Researcher: The target is a C-type lectin domain-containing protein from Ostreidae.

Target sequence: MIRTIGCLFNLLHIAFGCLIGWTPFNTSCYHLSGESTSWMDAMKMCEMRGAYLAHVDAASEDDFITSLMKTNGVHNVWLGGSDWSVEGQWVWEPEGTPFQYSRFSSGKPDNKNGENCLVKQAHHHYHWNDNDCDDHNAYICENRNNLGNPAVG

Starting minibinder: MKTIEEIVEEVMKEFGVDIEELKEFILEAYENLKIEELSSKKKVKKYARKLKKRFKKRYGNIGDELVNFFVILKVLKKLRKQLKEAAKQ

Predicted starting complex, target first:
């Protein structure tokens, strides 16, 4: 029997694999915010929760986020991508890793008007767009590979 | 109308940044700012990247480079907004 000491974790949270208010998908837990913030504040809010703005690495993950948005009636969410350092070179923050998968709307990103932050938008068929980082949108936090199986340890 | 120093302090507080070199650098950049650099959103972003590179060259990796860039960018955006409002009249 392999058990973590229960005094460091709430037993209810261990039993679900994700914290209360977080939704599991594959090996990650996701939180759709109830508030709208700037992209930088969204990053900070996810970091305070021990997480990061969602990194989307596959179509199945993007589709899951679409379903989460639809279920909650949310039309725009920040994702963890930016091209702040080099125009047109989109990376996932905070690691700075290049995108391997993308679902930008046709003709996007166009980098018009100095927009540097990644948003997923219902009115673009839930595809991605570059947006002004000071705009206020809901956001999705992701916590990967740390709550996948309640029996782990 | 806010002064450049007021704008810089407001933005740095918003981002939780307390880097005196960054404040002094932005104030110096303002003294040499040509209004044409703020004539469009695209030019503002281009100028912000120029300042980011210049700051890094002078001071190295003080603070978080991503945060420093967005502090610079937001200061320039606020300056542009102020100039556009003044020009309406």
């Amino acid at each position: 029997m392999i058990r973590t000491i229960g005094c460091l974790f709430n037993l209810l949270h261990i039993a679900f694999g994700c914290l209360i208010g977080w939704t599991p998908f594959n090996t990650s837990c996701y939180h759709l915010s109830g508030e709208s913030t700037s992209w930088m504040d969204a990053m900070k809010m996810c970091e305070m929760r021990g997480a990061y703005l969602a990194h989307v690495d596959a179509a199945s993950e993007d589709d899951f986020i679409t379903s989460l948005m639809k279920t909650n009636g949310v039309h725009n969410v920040w994702l963890g991508g930016s091209d702040w350092s080099v125009e047109g070179q989109w990376v996932w923050e905070p690691e700075g890793t290049p995108f391997q998968y993308s679902r930008f709307s046709s003709g996007k990103p166009d980098n018009k008007n100095g927009e540097n932050c990644l948003v997923k938008q219902a009115h673009h068929h839930y595809h991605w767009n570059d947006n002004d980082c000071d705009d206020h949108n809901a956001y999705i936090c992701e916590n990967r590979n740390n709550l996948g199986n309640p029996a782990v340890g | 109308m806010k002064t450049i120093e007021e704008i810089v302090e407001e933005v740095m507080k918003e981002f939780g940044v307390d880097i005196e070199e960054l404040k002094e650098f932005i104030l110096e950049a303002y003294e040499n700012l040509k209004i044409e650099e703020l004539s469009s959103k695209k030019k503002v972003k281009k100028y912000a990247r120029k300042l980011k590179k210049r700051f890094k060259k002078r001071y190295g990796n003080i603070g978080d480079e991503l945060v420093n860039f967005f502090v610079i960018l937001k200061v320039l955006k606020k300056l542009r907004k102020q100039l556009k409002e003044a020009a309406k009249q």

Modeller: All structures and binding outcomes here are computed, not measured.

Researcher: The first binder mutant has F15W, K45R and F70L. F15 touches target M40 and K44, K45 pairs with target E87, and F70 rests on target M40, W84, N116 and C133. What happens?

Modeller: Computed binding goes down sharply, so the starting design remains the parent. No reliable pose emerges, and the three effects cannot be separated.

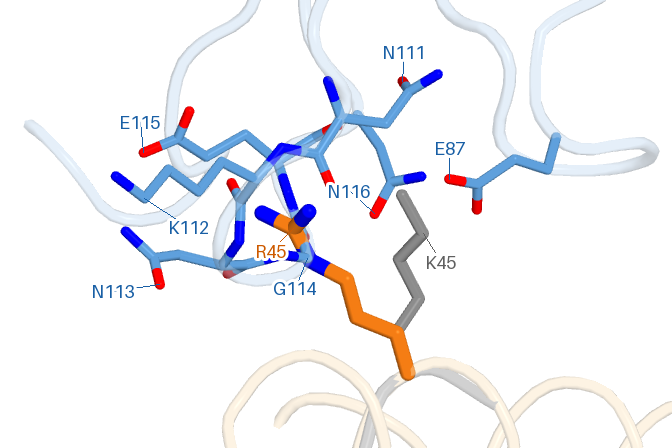
K45R overlaid on the parent's pose near target E87 and N116, with the old side chain gray, the new orange and the target blue. Each close-up shows one of several predicted models, with close polar atoms joined by dashes; some don't hold up in repeat predictions, and the text doesn't count them.

Researcher: What about R49E, E65N and L66F? R49 pairs with target E87 and hydrogen-bonds to the target backbone at D83 and W84. E65 and L66 both touch that tryptophan.

Modeller: This is predicted to bind far worse. Its placement is uncertain, but glutamate probably repels the acidic loop that arginine complements.

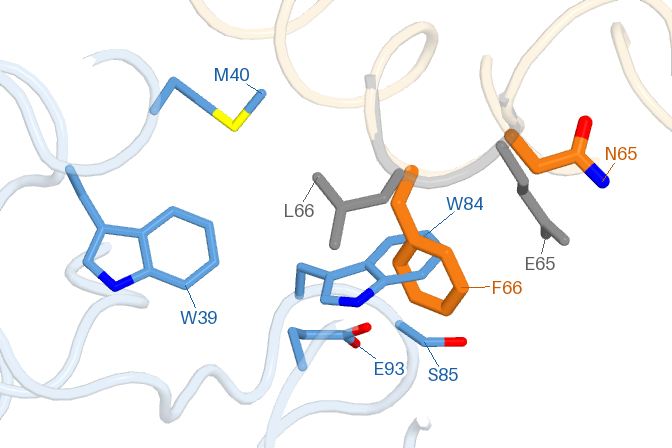
L66F and E65N overlaid on the parent's pose near target W39 and W84.

Researcher: And K41Q, K45R and L66F? K41 touches target N113, K45 pairs with target E87, and L66 nestles among target W39, M40, W84 and E93.

Modeller: Predicted binding is reduced, with no dependable pose. Phenylalanine may fit leucine's space poorly, though it is not isolated.

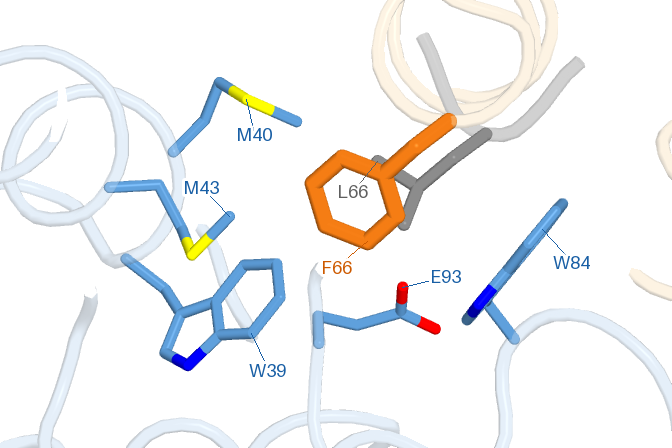
L66F among target W39, M40 and W84.

Researcher: How do F70M and K74R fare? F70 lies against target M40 and W84, while K74 forms a salt bridge with target D134.

Modeller: They are far inferior by the score. Both keep their chemical class, and the uncertain structure offers no explanation.

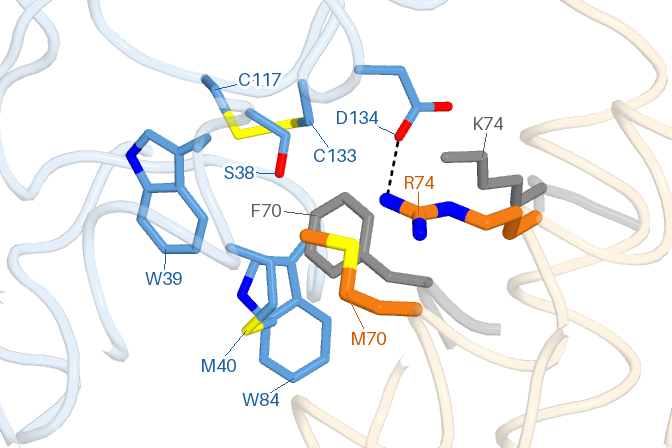
F70M and K74R near target M40, C133 and D134.

Researcher: What of K41D, R49Q and L66M? The old residues meet target N113, the acidic loop and the W39/W84 patch, respectively.

Modeller: Computed binding drops steeply, and the pose is unresolved. Losing positive charge near the target's acidic loop could contribute.

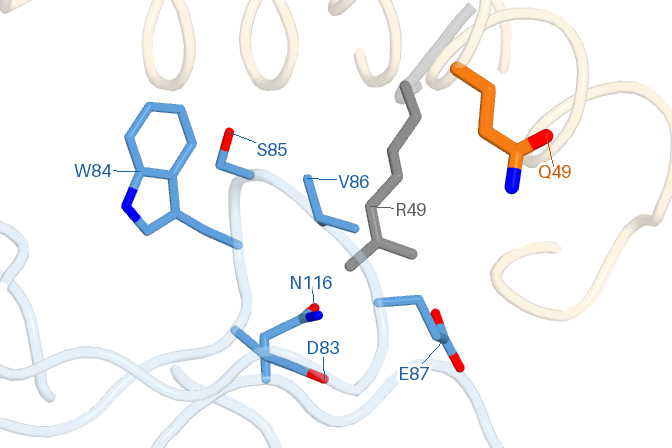
R49Q overlaid on the parent's pose near target D83 and E87.

Researcher: Suppose K52Y joins F70M and K74R? K52 touches target W84 and bonds to the target's S85 backbone; F70 and K74 meet target M40 and D134, respectively.

Modeller: This is predicted to bind better and becomes the parent. Y52 lies against target W84 without the backbone bond, M70 contacts target W39, M40 and C133, and R74 keeps the salt bridge. Only K52Y separates this from the earlier double mutant, so it makes the difference in this background, perhaps through aromatic packing.

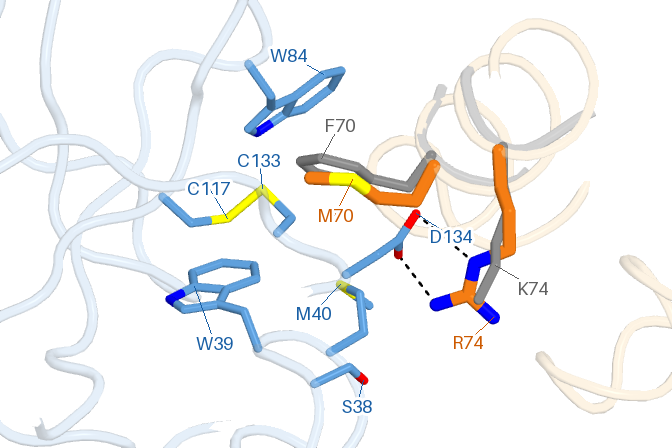
F70M and K74R beside target W39, M40, C133 and D134.

Researcher: What do K45L and L73Q do? K45 now pairs with target D83 and E87 and bonds to the target's E115 backbone. L73 grazes target N116.

Modeller: Computed binding goes up greatly, giving a new parent. L45 keeps contact with target G114 and N116, Q73 hydrogen-bonds to that asparagine, and R49 gains a salt bridge to target D83. Removing lysine may free that aspartate for arginine, though neither mutation is isolated.

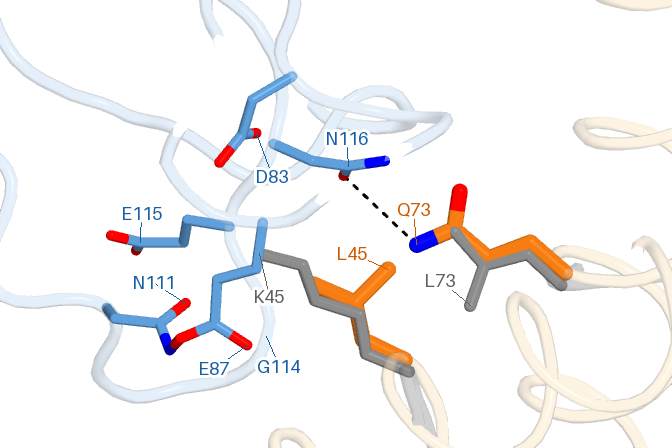
K45L and L73Q near target D83, G114 and N116.

Researcher: And F15E, K41Q and R49A? F15 rests on target M40, K41 touches target N113, and R49 bridges target D83 and E87.

Modeller: They are predicted to be strongly deleterious. No trustworthy pose results; alanine cannot replace arginine's bonds, which may matter.

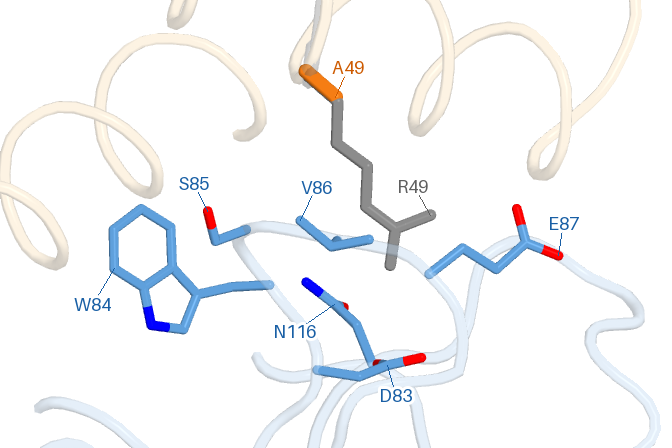
R49A overlaid on the parent's pose near target D83, W84 and E87.

Researcher: How about F15L, L45Y and L66Y? F15 contacts target M40, L45 target G114 and N116, and L66 the target's hydrophobic patch, now including M43.

Modeller: Predicted binding is greatly reduced. The tyrosines might crowd the interface, but the geometry is uncertain.

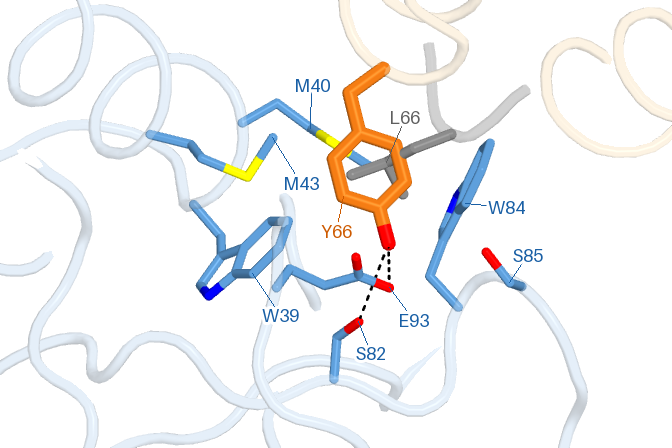
L66Y among target W39, M43 and W84.

Researcher: What follows from K42Q, K53T and Q73W? The lysines only brush the target, around N113 and S85, while Q73 bonds to target N116.

Modeller: This mutant is much inferior by the score, with no settled pose. Tryptophan may be too bulky here.

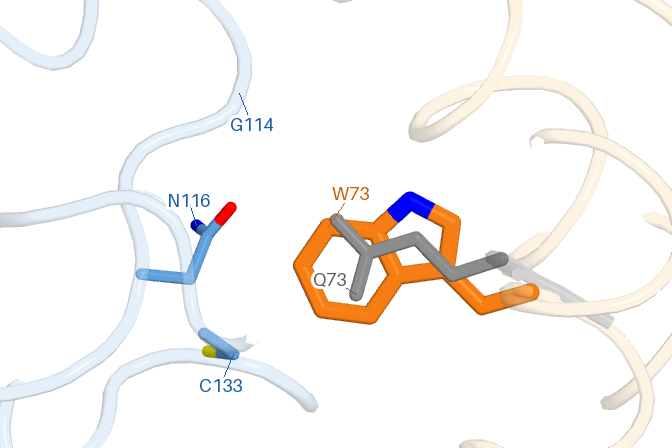
Q73W near target G114 and N116.

Researcher: And K41F, L66M and R74N? These replace residues contacting target N113, the hydrophobic patch and target D134, respectively.

Modeller: Computed binding falls a long way. The pose is unreliable, although asparagine's inability to form the salt bridge is one plausible cause.

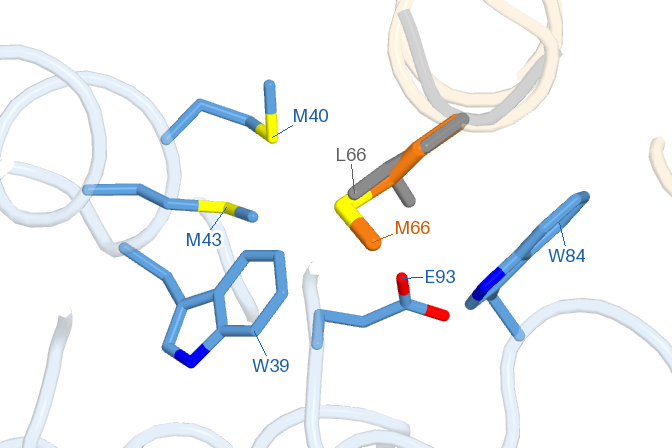
L66M overlaid on the parent's pose near target M40 and W84.

Researcher: What about L45K, Y52Q and R74K? L45 rests on target G114 and N116, Y52 on target W84, and R74 pairs with target D134.

Modeller: The mutant is predicted to bind much worse. K45 reclaims target D83 and E87 and K74 keeps its bridge, but Q52 scarcely reaches target W84. The links from R49 to target D83 and Q73 to target N116 disappear, suggesting that K45 competes with its neighbours.

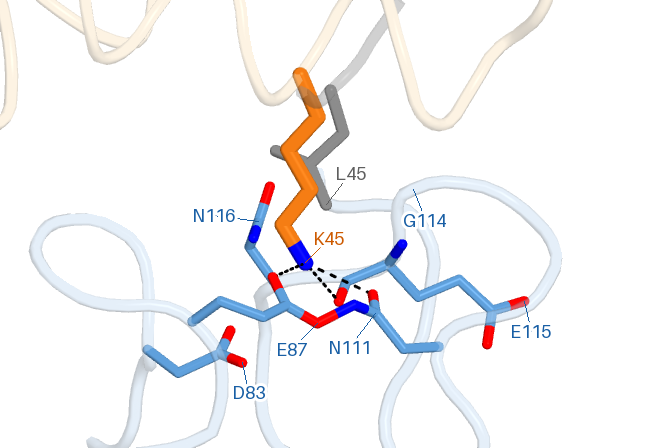
L45K near target D83, E87 and N116.

Researcher: How do E65R, L66Y and F69E fare? L66 and F69 sit against target W84, which E65 only skims.

Modeller: Predicted binding is sharply reduced, leaving no clear pose. Charge and extra bulk probably disturb packing around that tryptophan.

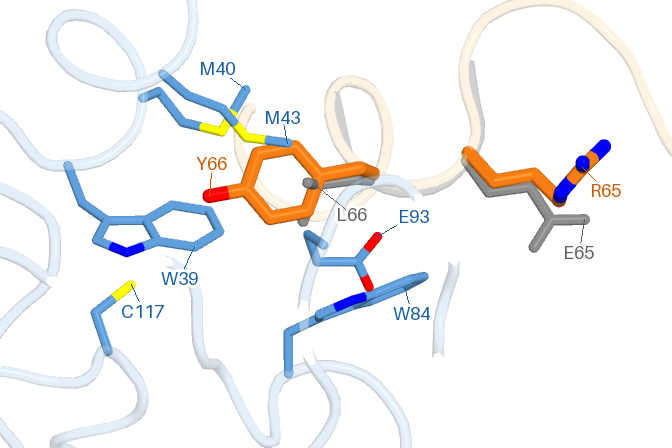
L66Y and E65R overlaid on the parent's pose near target W84 and E93.

Researcher: And Y52M, V67A and Q73H? Y52 contacts target W84, V67 grazes target M40, and Q73 bonds to target N116.

Modeller: Together they are predicted to be roughly neutral, so the parent stays. All three new residues make only glancing contact, suggesting that neither the tyrosine packing nor the glutamine bond is indispensable.

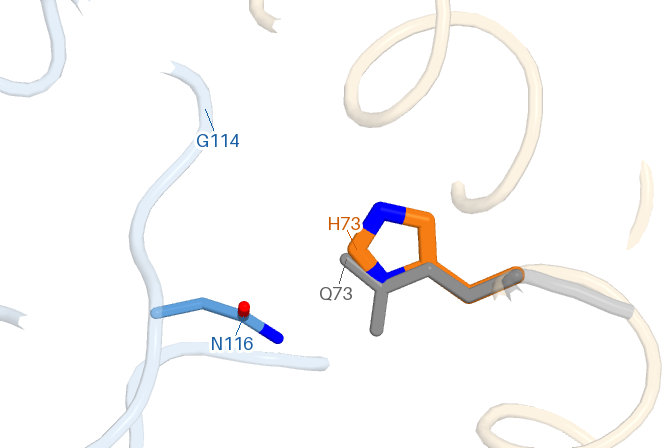
Q73H beside target G114 and N116.

Researcher: What do F69Y and R74K do? F69 leans on target W84, and R74 pairs with target D134.

Modeller: Computed binding goes down heavily. Both contacts survive, and Y69 adds a hydrogen bond to target N116, so the contacts do not explain the loss.

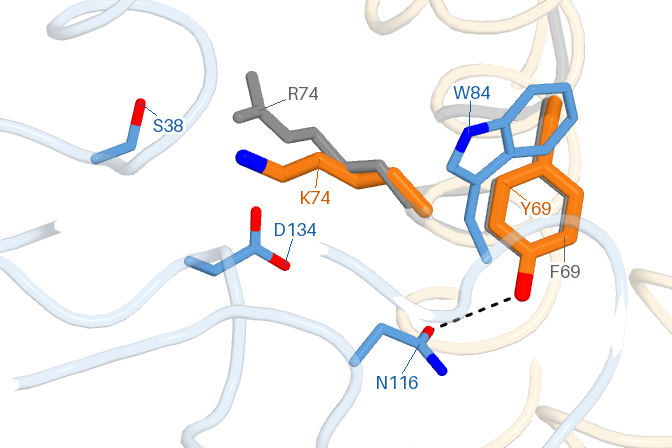
F69Y and R74K near target W84, N116 and D134.

Researcher: What of F15L, K41E and R49H? The old residues meet target M40, N113 and the acidic loop, respectively.

Modeller: They are predicted to be highly deleterious, with placement unresolved. Histidine, shorter and mostly uncharged, probably cannot reproduce arginine's network.

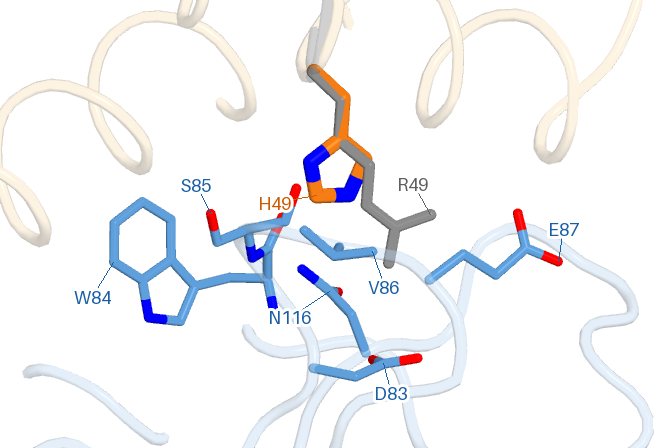
R49H overlaid on the parent's pose near target D83 and E87.

Researcher: And E14Q, Q73N and R74I? E14 brushes target K44, Q73 bonds to target N116, and R74 pairs with target D134.

Modeller: The result is far inferior by the score and lacks a reliable pose. Losing the charge at binder position 74 may contribute.

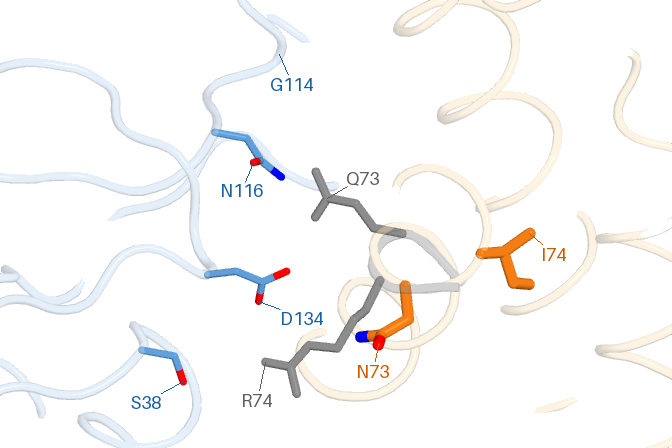
Q73N and R74I overlaid on the parent's pose near target N116 and D134.

Researcher: How about K34D, K43F and V67E? Neither lysine has a steady target contact, and V67 just reaches target M40.

Modeller: Predicted binding is improved, and all three are kept. E67 lies against target M40 and forms a salt bridge with target K44, while R74 adds packing against target D134. The new charge pair is a plausible cause, though the other mutations could act through the binder's fold.

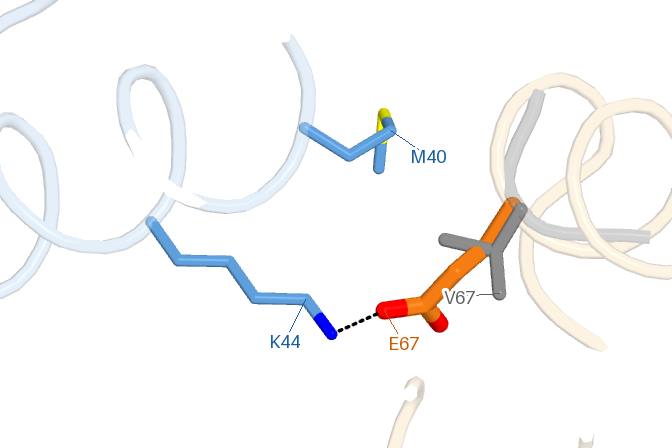
V67E beside target M40 and K44.

Researcher: Which design is best overall?

Modeller: That last mutant, predicted to bind far better than the start. It carries K34D, K43F, K45L, K52Y, V67E, F70M, L73Q and K74R.

Final sequence: MKTIEEIVEEVMKEFGVDIEELKEFILEAYENLDIEELSSKKFVLKYARKLYKRFKKRYGNIGDELENFMVIQRVLKKLRKQLKEAAKQ

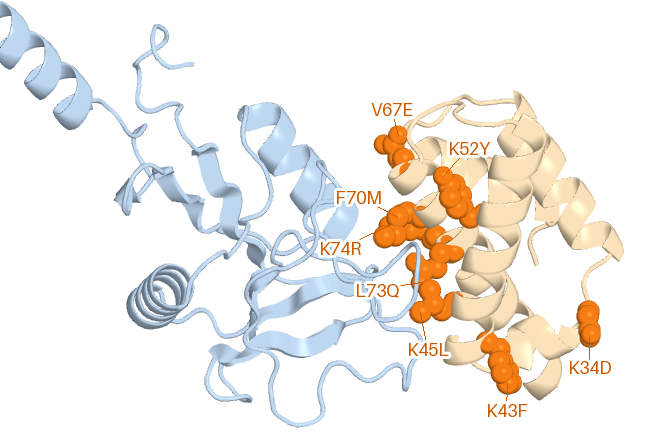
The final complex, with the target pale blue, the binder pale orange and mutated side chains as orange spheres.

Researcher: What does this target want from a binder?

Modeller: The predictions favor hydrophobic cover for target W39, M40 and W84, supplied by binder F15, Y52, L66, F69 and M70. Around it they favor complementary charges: R49 for target D83 and E87, R74 for target D134, K77 for target D132 and D134, and E67 for target K44. Near target N116, they favor leucine at binder position 45 with glutamine at 73, although positions 52 and 73 show some latitude.

They disfavor mutants that replace binder F15, K41, R49, L66 or F69, restore lysine at 45, or give up R74. Those mutations all come in combinations, so their individual costs remain inferences.